User: The target is DNA-3-methyladenine glycosylase II from Alphaproteobacteria.

Target sequence: MKPIYWNDAIRKLGASDPILKKIIDKNQDKVLTTRRNAFDTLIKAIIGQQISVKAAESVYNKLVDRIGPIVNPKIVQSCQRQTLKQVGLSRQKVDYILNISEFFIQNPDLVSDEYLEKASIADITNNFIKIKGIGSWTVEMFLIFYAMKPDILPLKDIGLLNAIKNVYNLRQLSKEDQLEKIVEISDCWRPYRTVATWYLWLFIDDELVEY

Starting binder: DNEFYREQRRKFRDLYEDLRERDADEDELYFAFIDFWNKLDDEGEAQGLDQDELEEILRQILEEQGLDDFFEKLV

Here is the predicted structure of the unmutated complex.
């Protein structure tokens, strides 16, 4: 489903940032959507830690082939650990996935769509960061792809940093000056930094990034 | 122990040499190495090695081949 803010965001970003305007104009038929599955989104984000998008997709597809769609924490919790390892997950990622499953089972009020739609960024972050294996990047993926919060800027995302450096021609600057410029450029995207981030990911991958 | 380490080192060298001969890309390396690690982990645990010992074995094997960057991807 299309975010309520999307049309306003692309208009304002395009008016204020000519470089983003070109990317937005070439991709007007594409928009961020959510799968409306909090558990599945977190599992995909865990799978994607440290590995390529292509490898992560392969692992996720193998998992779905073995146990079915990732929509039920109880099904995942009942899996043998060896089954989860066989799809290409490390022991640590298996632990993380099972920790998320347990959290969802034990805390149904904190993971319901009703709660998550109303919860603040701070509340979601504080609840999820406590789960071993979930760091700030994983929470940011959830905030973007499940919650569709309009102003998330995942500054630890290497793909985003590389996209900004390439698109805004920052590579000739020192690394310190690159970071300073990235912050300056991204501050101009407020309050729609999620939308800018999403278009920059689309530009460098030439495919939709989904979690 | 030293015997388990030497066996795993030999297995990894053979695996990596085969992958290089086939010009395996980074994703192919990942799936081969995660499979190797998971087997090493299972075999070592069955012999009573703890997780810290097993991770150190993997680290040394990867470092010997100049593959230090893969450690964080596999563990």
């Amino acid at each position: 489903m299309k975010p309520i803010y999307w049309n306003d965001a692309i208009r304002k970003l395009g008016a204020s940032d000519p470089i983003l305007k070109k990317i937005i104009d070439k991709n007007q038929d594409k928009v961020l959507t959510t799968r409306r599955n909090a558990f599945d989104t977190l599992i995909k984000a865990i799978i994607g830690q440290q590995i390529s998008v292509k490898a992560a997709e392969s692992v996720y597809n193998k998992l779905v082939d073995r146990i079915g769609p990732i929509v039920n924490p109880k099904i995942v919790q009942s899996c043998q650990r060896q089954t989860l390892k066989q799809v290409g997950l490390s022991r640590q990622k298996v632990d993380y996935i099972l920790n998320i499953s347990e959290f969802f089972i034990q805390n149904p009020d904190l993971v319901s769509d009703e709660y998550l739609e109303k919860a603040s960024i701070a509340d979601i972050t504080n609840n999820f960061i406590k789960i071993k294996g979930i760091g700030s990047w994983t929470v940011e993926m959830f905030l973007i792809f499940y919650a569709m919060k309009p102003d998330i800027l995942p500054l630890k995302d290497i793909g985003l940093l590389n996209a900004i450096k390439n698109v805004y021609n920052l590579r000739q600057l020192s690394k310190e000056d690159q970071l300073e410029k990235i912050v300056e450029i991204s501050d101009c995207w407020r309050p729609y930094r999620t939308v800018a981030t999403w278009y920059l990911w689309l530009f460098i991958d030439d495919e939709l990034v989904e979690y | 122990d030293n015997e388990f380490y030497r066996e795993q080192r030999r297995k990894f060298r053979d695996l990596y040499e085969d992958l290089r001969e086939r010009d395996a890309d980074e994703d192919e390396l990942y799936f081969a190495f995660i499979d190797f690690w998971n087997k090493l982990d299972d075999e070592g645990e069955a012999q009573g090695l703890d997780q810290d010992e097993l991770e150190e074995i993997l680290r040394q094997i990867l470092e010997e081949q100049g593959l230090d960057d893969f450690f964080e991807k596999l563990v």

No experimental data stand behind the structures or binding outcomes here; all are predictions.

Is the candidate with Y30F, F31I, Q51S and E72R a better binder than the starting baseline?

Reply: No, it is predicted to be far poorer. On binder helix 2, F30 still meets target I51 but lacks the hydroxyl that bonded to the G88 backbone. F31 lay across target A55, S58 and V59, whereas the smaller I31 only grazes S58 and K62. On helix 3, S51 loses the hydrogen bond to target R91. Any of these losses could contribute.

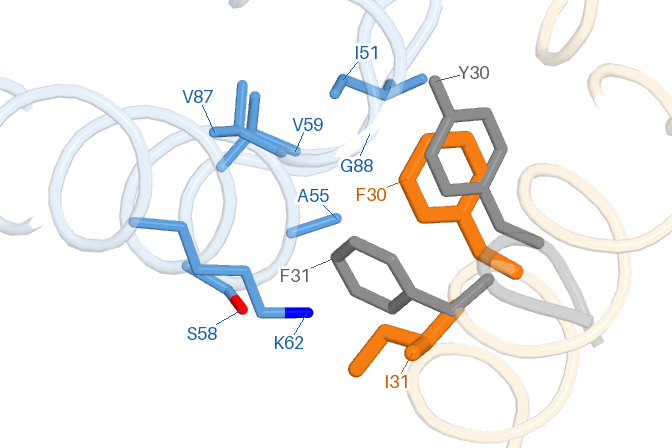
Y30F and F31I near target I51, A55, S58 and G88, with old side chains gray, new ones orange and target residues blue. Throughout, dashed lines are the polar contacts of just the one model drawn; the text counts only contacts that most of the models share.

User: Does D42R strengthen binding?

Reply: No, predicted binding gets much weaker. D42, on helix 2, forms a salt bridge with target K85, while R42 only brushes Q82. Binder N38 also loses its hydrogen bond to the target L89 backbone. Reversing the charge probably turns attraction to K85 into repulsion.

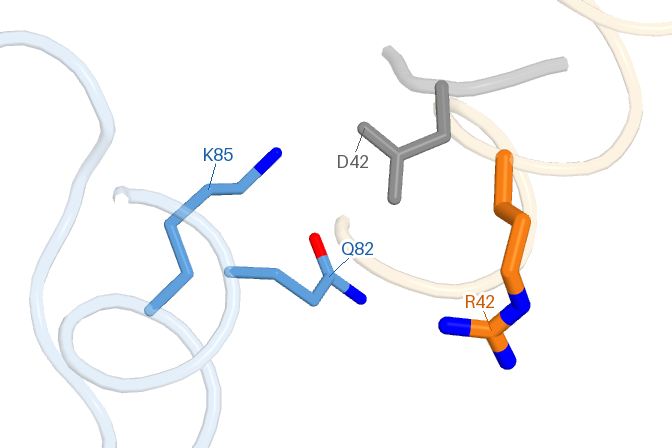
D42R with target Q82 and K85.

User: Would F31W, N38H, Q51N and E55T leave binding unaffected?

Reply: No, predicted binding drops sharply. The candidate cannot be placed reliably, so its contacts are unknown. The changes disturb the F31 patch, N38's bond to target L89 and Q51's bond to target R91 at once, so none can be singled out.

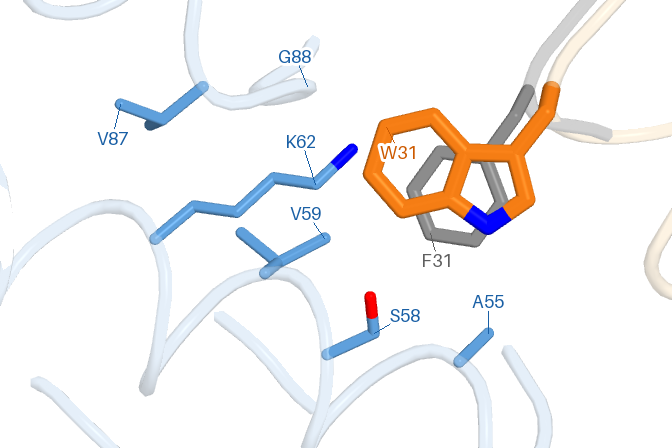
F31W with target A55, S58, V59 and K62.

User: Could E45R weaken the interaction?

Reply: Unlikely; predicted binding stays similar, and the baseline stands. E45, on helix 2, has no lasting partner. R45 rests against target R91, bringing like charges together, and a few contacts elsewhere lapse, including binder D41's salt bridge to target K85. Added packing may offset those costs.

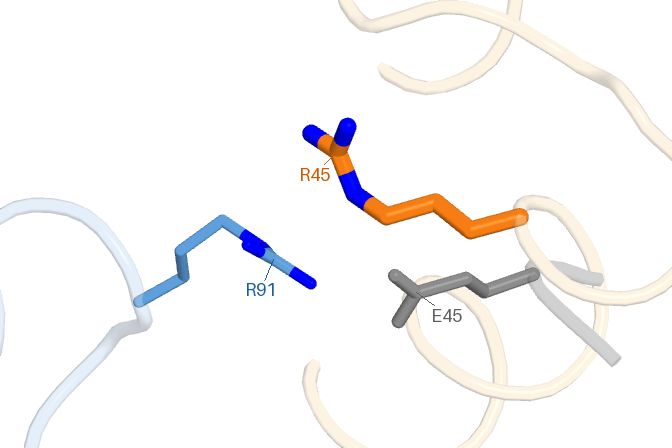
E45R with target R91.

User: E17R, D27I, Q51E and D69E: keep or toss?

Reply: Either, as predicted binding is about level; they are not carried forward. On helix 2, I27 trades a hydrogen bond to target S52 for packing against K54 and A55. E51 gains a salt bridge to target R91 and a hydrogen bond to Q92, while binder D41 loses target K85. Binder positions 17 and 69 stay out of contact. The contacts do not explain why the gains bring no benefit.

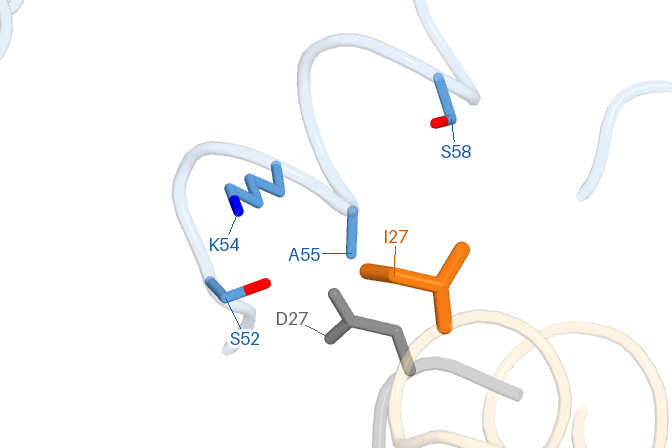
D27I with target S52, K54 and A55.

User: Does the candidate with I34M, N38L, D42E and Q51E beat the baseline?

Reply: No, it is a much poorer binder in the predictions. I34, on helix 2, covers target G88, L89 and S90, but M34 reaches only G88. L38 cannot hydrogen-bond to the target L89 backbone, and E42 loses K85 despite keeping its charge. E51 bridges to target R91, but binder D41 stops doing so. The helix 2 losses are the likelier cause.

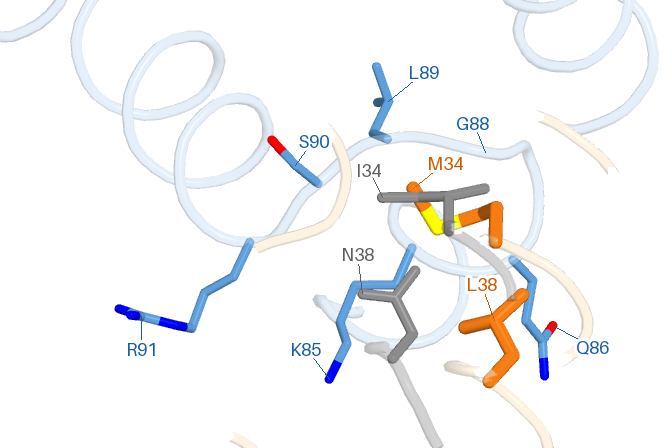
I34M and N38L with target K85, G88, L89 and S90.

User: Does I34A strengthen binding?

Reply: No, this change alone greatly weakens predicted binding, and no dependable bound structure emerges. Alanine is probably too small to cover the target's G88–S90 loop as isoleucine does.

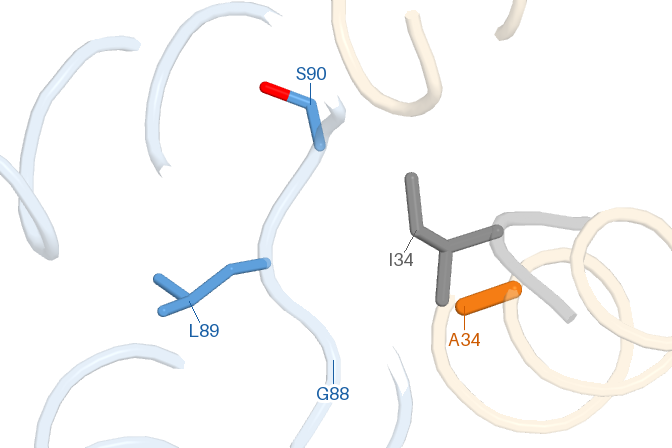
I34A with target G88, L89 and S90.

User: Is it true that D27V leaves binding unaffected?

Reply: No, predicted binding rises, and this becomes the baseline. V27 gives up the hydrogen bond to target S52 and nestles against K54 and A55. Binder Y30 takes over target A55 from F31, which gains K62 and G88, although binder D41 loses target K85. A compact nonpolar group plausibly suits alanine and the lysine's hydrocarbon stem. I27 made similar contacts without a gain, but came with other changes.

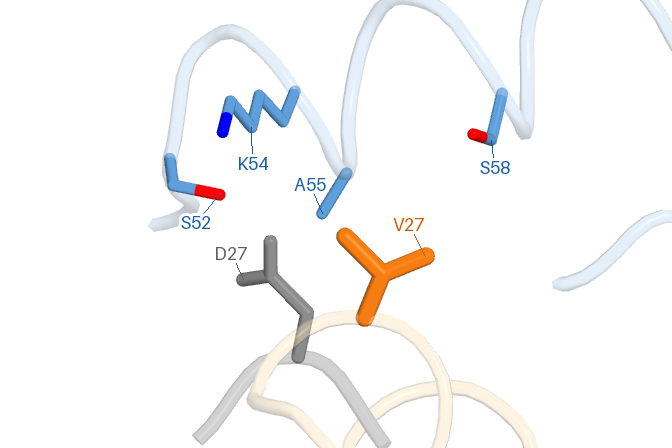
D27V with target S52, K54 and A55.

User: Could V27Y, Y30I, F31Q and N38F weaken the interaction?

Reply: Yes, the predicted loss is large, and the binding arrangement becomes uncertain. The changes remove the rings at binder positions 30 and 31 and put bulky rings at 27 and 38. Lost hydrogen bonds to the target G88 and L89 backbone, lost packing or crowding could each matter.

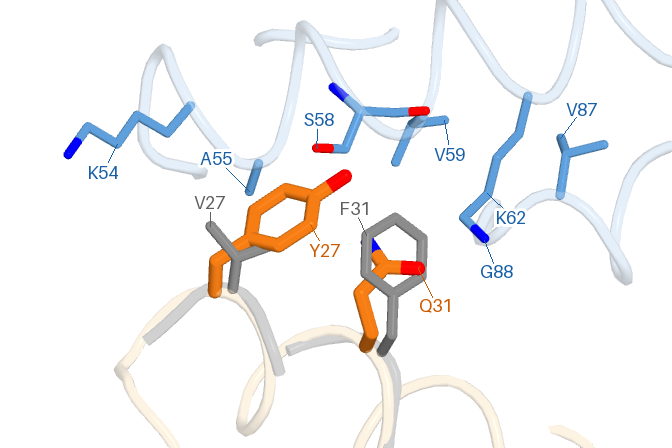
F31Q and V27Y laid onto the earlier design's pose, with target K54, A55, S58 and V59.

User: F31Y, D41Y, E55N and V75Y: keep or toss?

Reply: Toss; predicted binding worsens greatly. Y31 keeps the phenylalanine's contacts and adds hydrogen bonds to target S58 and the V59 backbone. However, Y41 on helix 2 merely leans on target R91 where D41 formed a salt bridge, and binder Q51 loses its bond to R91 too. N55 and Y75 contribute little contact. Losing those polar partners for the arginine may outweigh the new bonds.

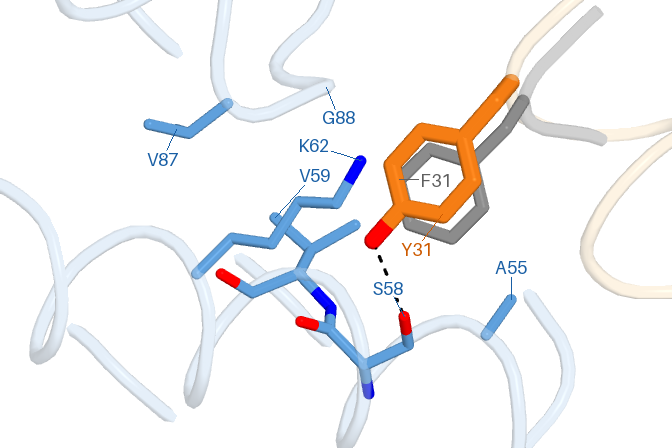
F31Y with target S58, V59, K62 and G88.

User: Is the D69E candidate a better binder than the baseline?

Reply: No, they are predicted to be on par, so D69 stays. This helix 4 position makes no sustained contact with either side chain.

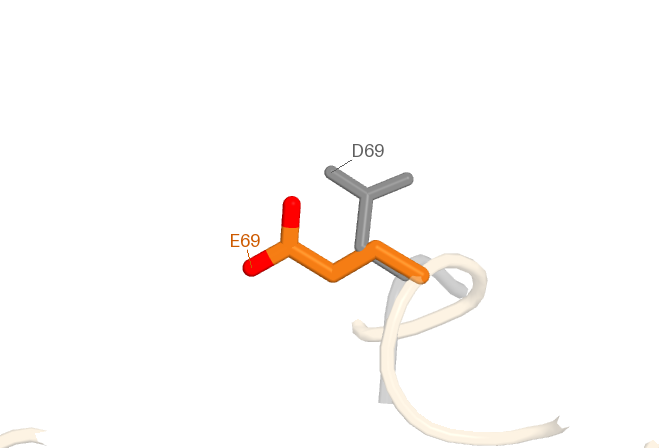
D69E, with no target residue close enough to draw.

User: Do Q51L, E55Q, E72P and V75M strengthen binding?

Reply: Yes, predicted binding strengthens, and all four enter the baseline. L51 replaces a hydrogen bond to target R91 with packing, plausibly along the arginine's hydrocarbon stem. At the binder's C-terminus, V75 only skimmed the target, whereas M75's backbone hydrogen-bonds to target S90. Q55 and P72 remain marginal, near target Q92 and Q50 respectively. No change can take the credit alone.

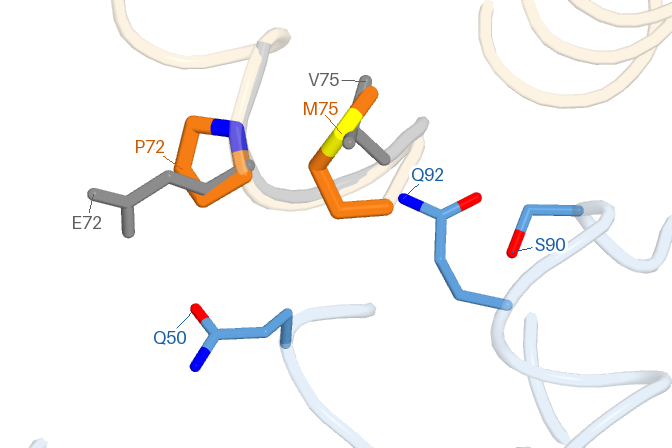
V75M and E72P with target Q50, S90 and Q92.

User: Would binding be unaffected by V27W, F31S, N38W and D41E?

Reply: No, it is predicted to fall steeply. The binder shifts, with W27 moving onto target S58, V59 and K62 as S31 loses touch. W38 spreads over target K85, S90, R91 and V94. E41 meets target R91 without a salt bridge, and binder D42 switches from K85 to R91. The large rings apparently cannot make up for the original fit.

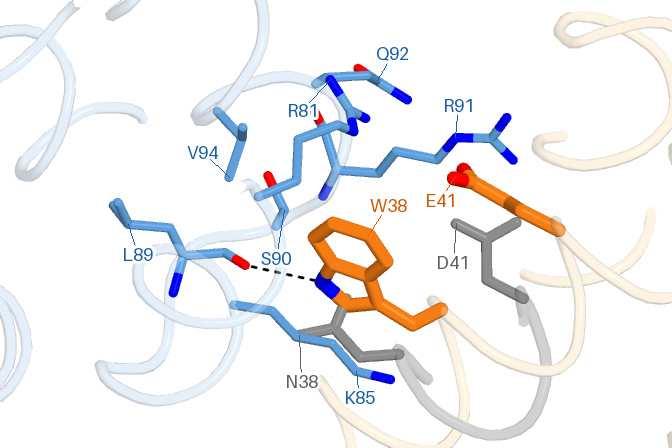
N38W and D41E with target K85, S90, R91 and V94.

User: Could Q60R weaken the interaction?

Reply: Unlikely; it is expected to stay similar, and Q60 is retained. Neither side chain at this helix 3 position engages the target, which probably makes the added charge harmless.

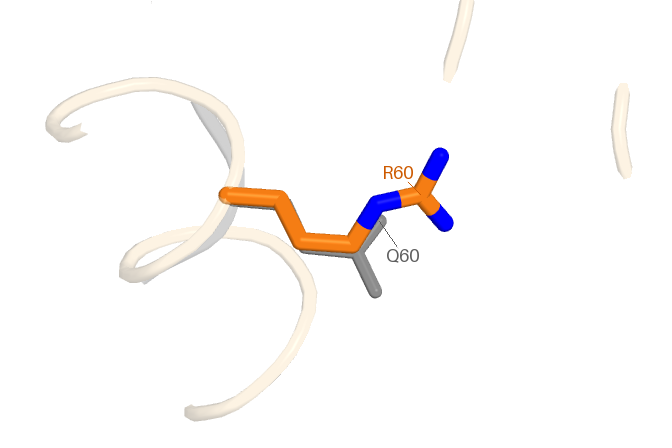
Q60R, with no target residue near enough to show.

User: E26M, Y30W, I34Q and L54S: keep or toss?

Reply: Toss; modelled binding is far worse. On helix 2, M26 loses E26's hydrogen bond to target S52. W30 adds contact with target V59 but drops the bond to the G88 backbone, and Q34 keeps only G88 of the target loop. S54 gives up a faint contact with target R91. The damage fits I34's importance, though it is not isolated here.

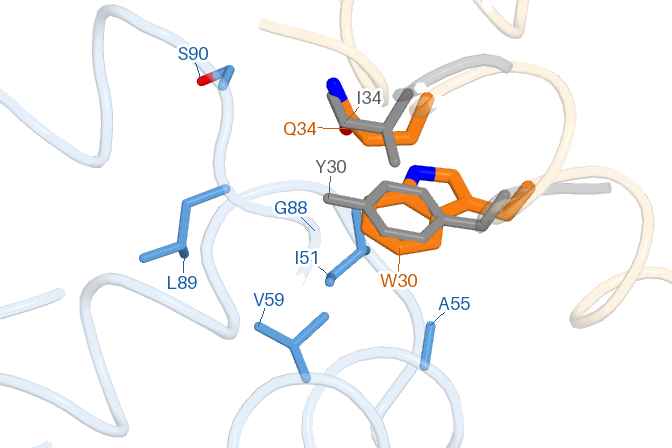
Y30W and I34Q with target I51, V59, G88, L89 and S90.

User: Does E45R make the current baseline a better binder?

Reply: No, the two are computed to be comparable, so E45 stays. It only grazes target R91, while R45 lies against R91 and near the likewise positive K85. Packing and repulsion may roughly cancel.

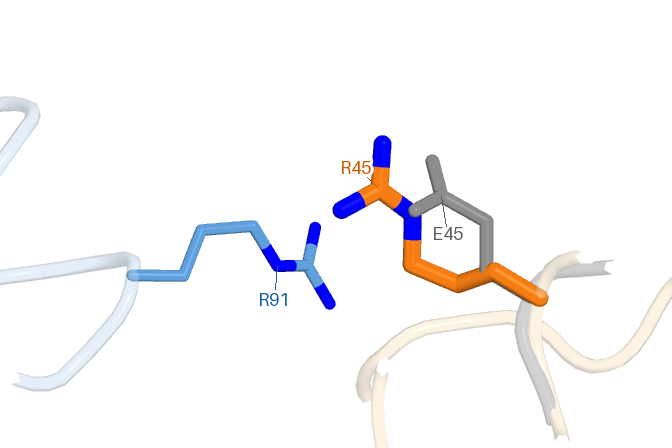
E45R beside target R91.

User: Does D50T strengthen binding?

Reply: No, predicted binding stays about the same, and the baseline holds. Neither aspartate nor threonine in this binder loop keeps contact with the target.

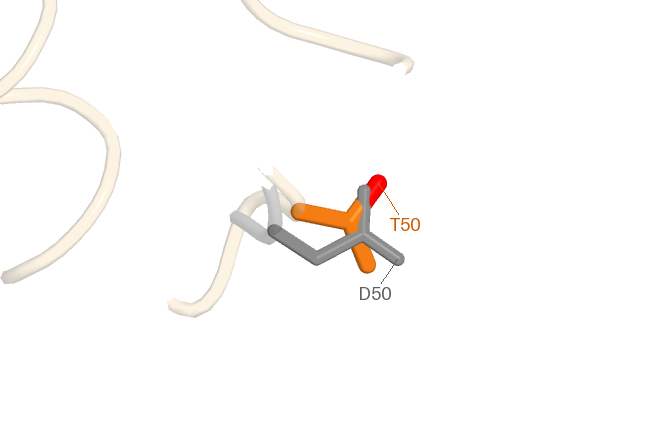
D50T, with no target residue within drawing distance.

User: Is it true that E26K, F31Y, L51A and L74F leave binding unaffected?

Reply: No, a large drop is predicted. K26 loses the bond to target S52, and A51 hardly reaches R91. Position 74, on helix 4, stays marginal, but its neighbours K73 and M75 lose target I51 and S90 respectively. Y31 again adds hydrogen bonds around target S58. Both Y31 candidates carry other losses, so tyrosine's own effect is unresolved.

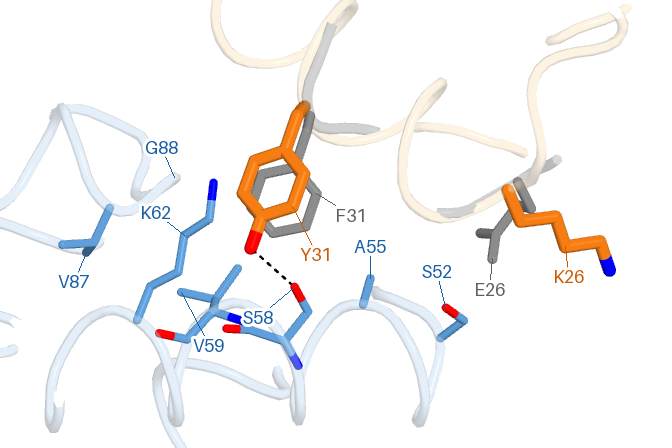
F31Y and E26K with target S52, S58 and V59.

User: Which design is best overall?

Reply: The baseline carrying D27V, Q51L, E55Q, E72P and V75M. It is predicted to bind far better than the start, with a confidently modelled interface.

Final sequence: DNEFYREQRRKFRDLYEDLRERDADEVELYFAFIDFWNKLDDEGEAQGLDLDELQEILRQILEEQGLDDFFPKLM

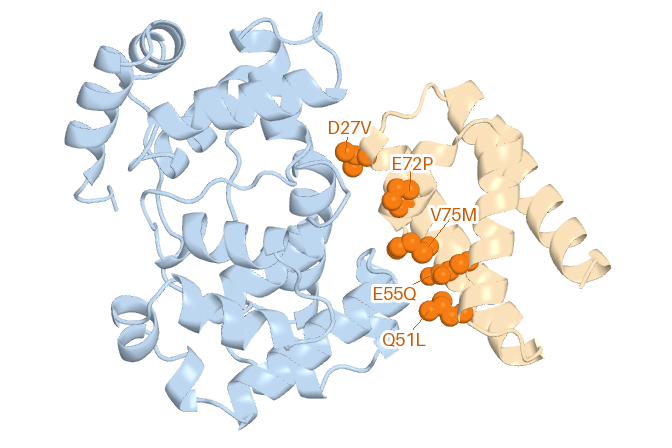
The final complex, with the target pale blue, the binder pale orange and side chains that differ from the start as orange spheres.

User: What does this target want from a binder?

Reply: The predictions favor a helix 2 with closely fitted hydrophobic side chains: compact V27 against target K54, F31 across S58, V59, K62 and G88, and I34 over the G88–S90 loop. Binder Y30 and N38 add hydrogen bonds to the target G88 and L89 backbone, and E26 bonds to S52. Acidic D41 and D42 answer the target's positive R91 and K85. Beyond that helix, the best design sets L51 against target R91, K73 against I51 and M75's backbone against S90.

Evidence from single changes supports valine at binder position 27 and argues against shrinking I34 to alanine or reversing D42's charge. Replacing Y30, F31, N38 or D41 also looks risky, though only grouped changes show this. Binder positions 45, 50, 60 and 69 tolerate the changes tried, with no predicted gain.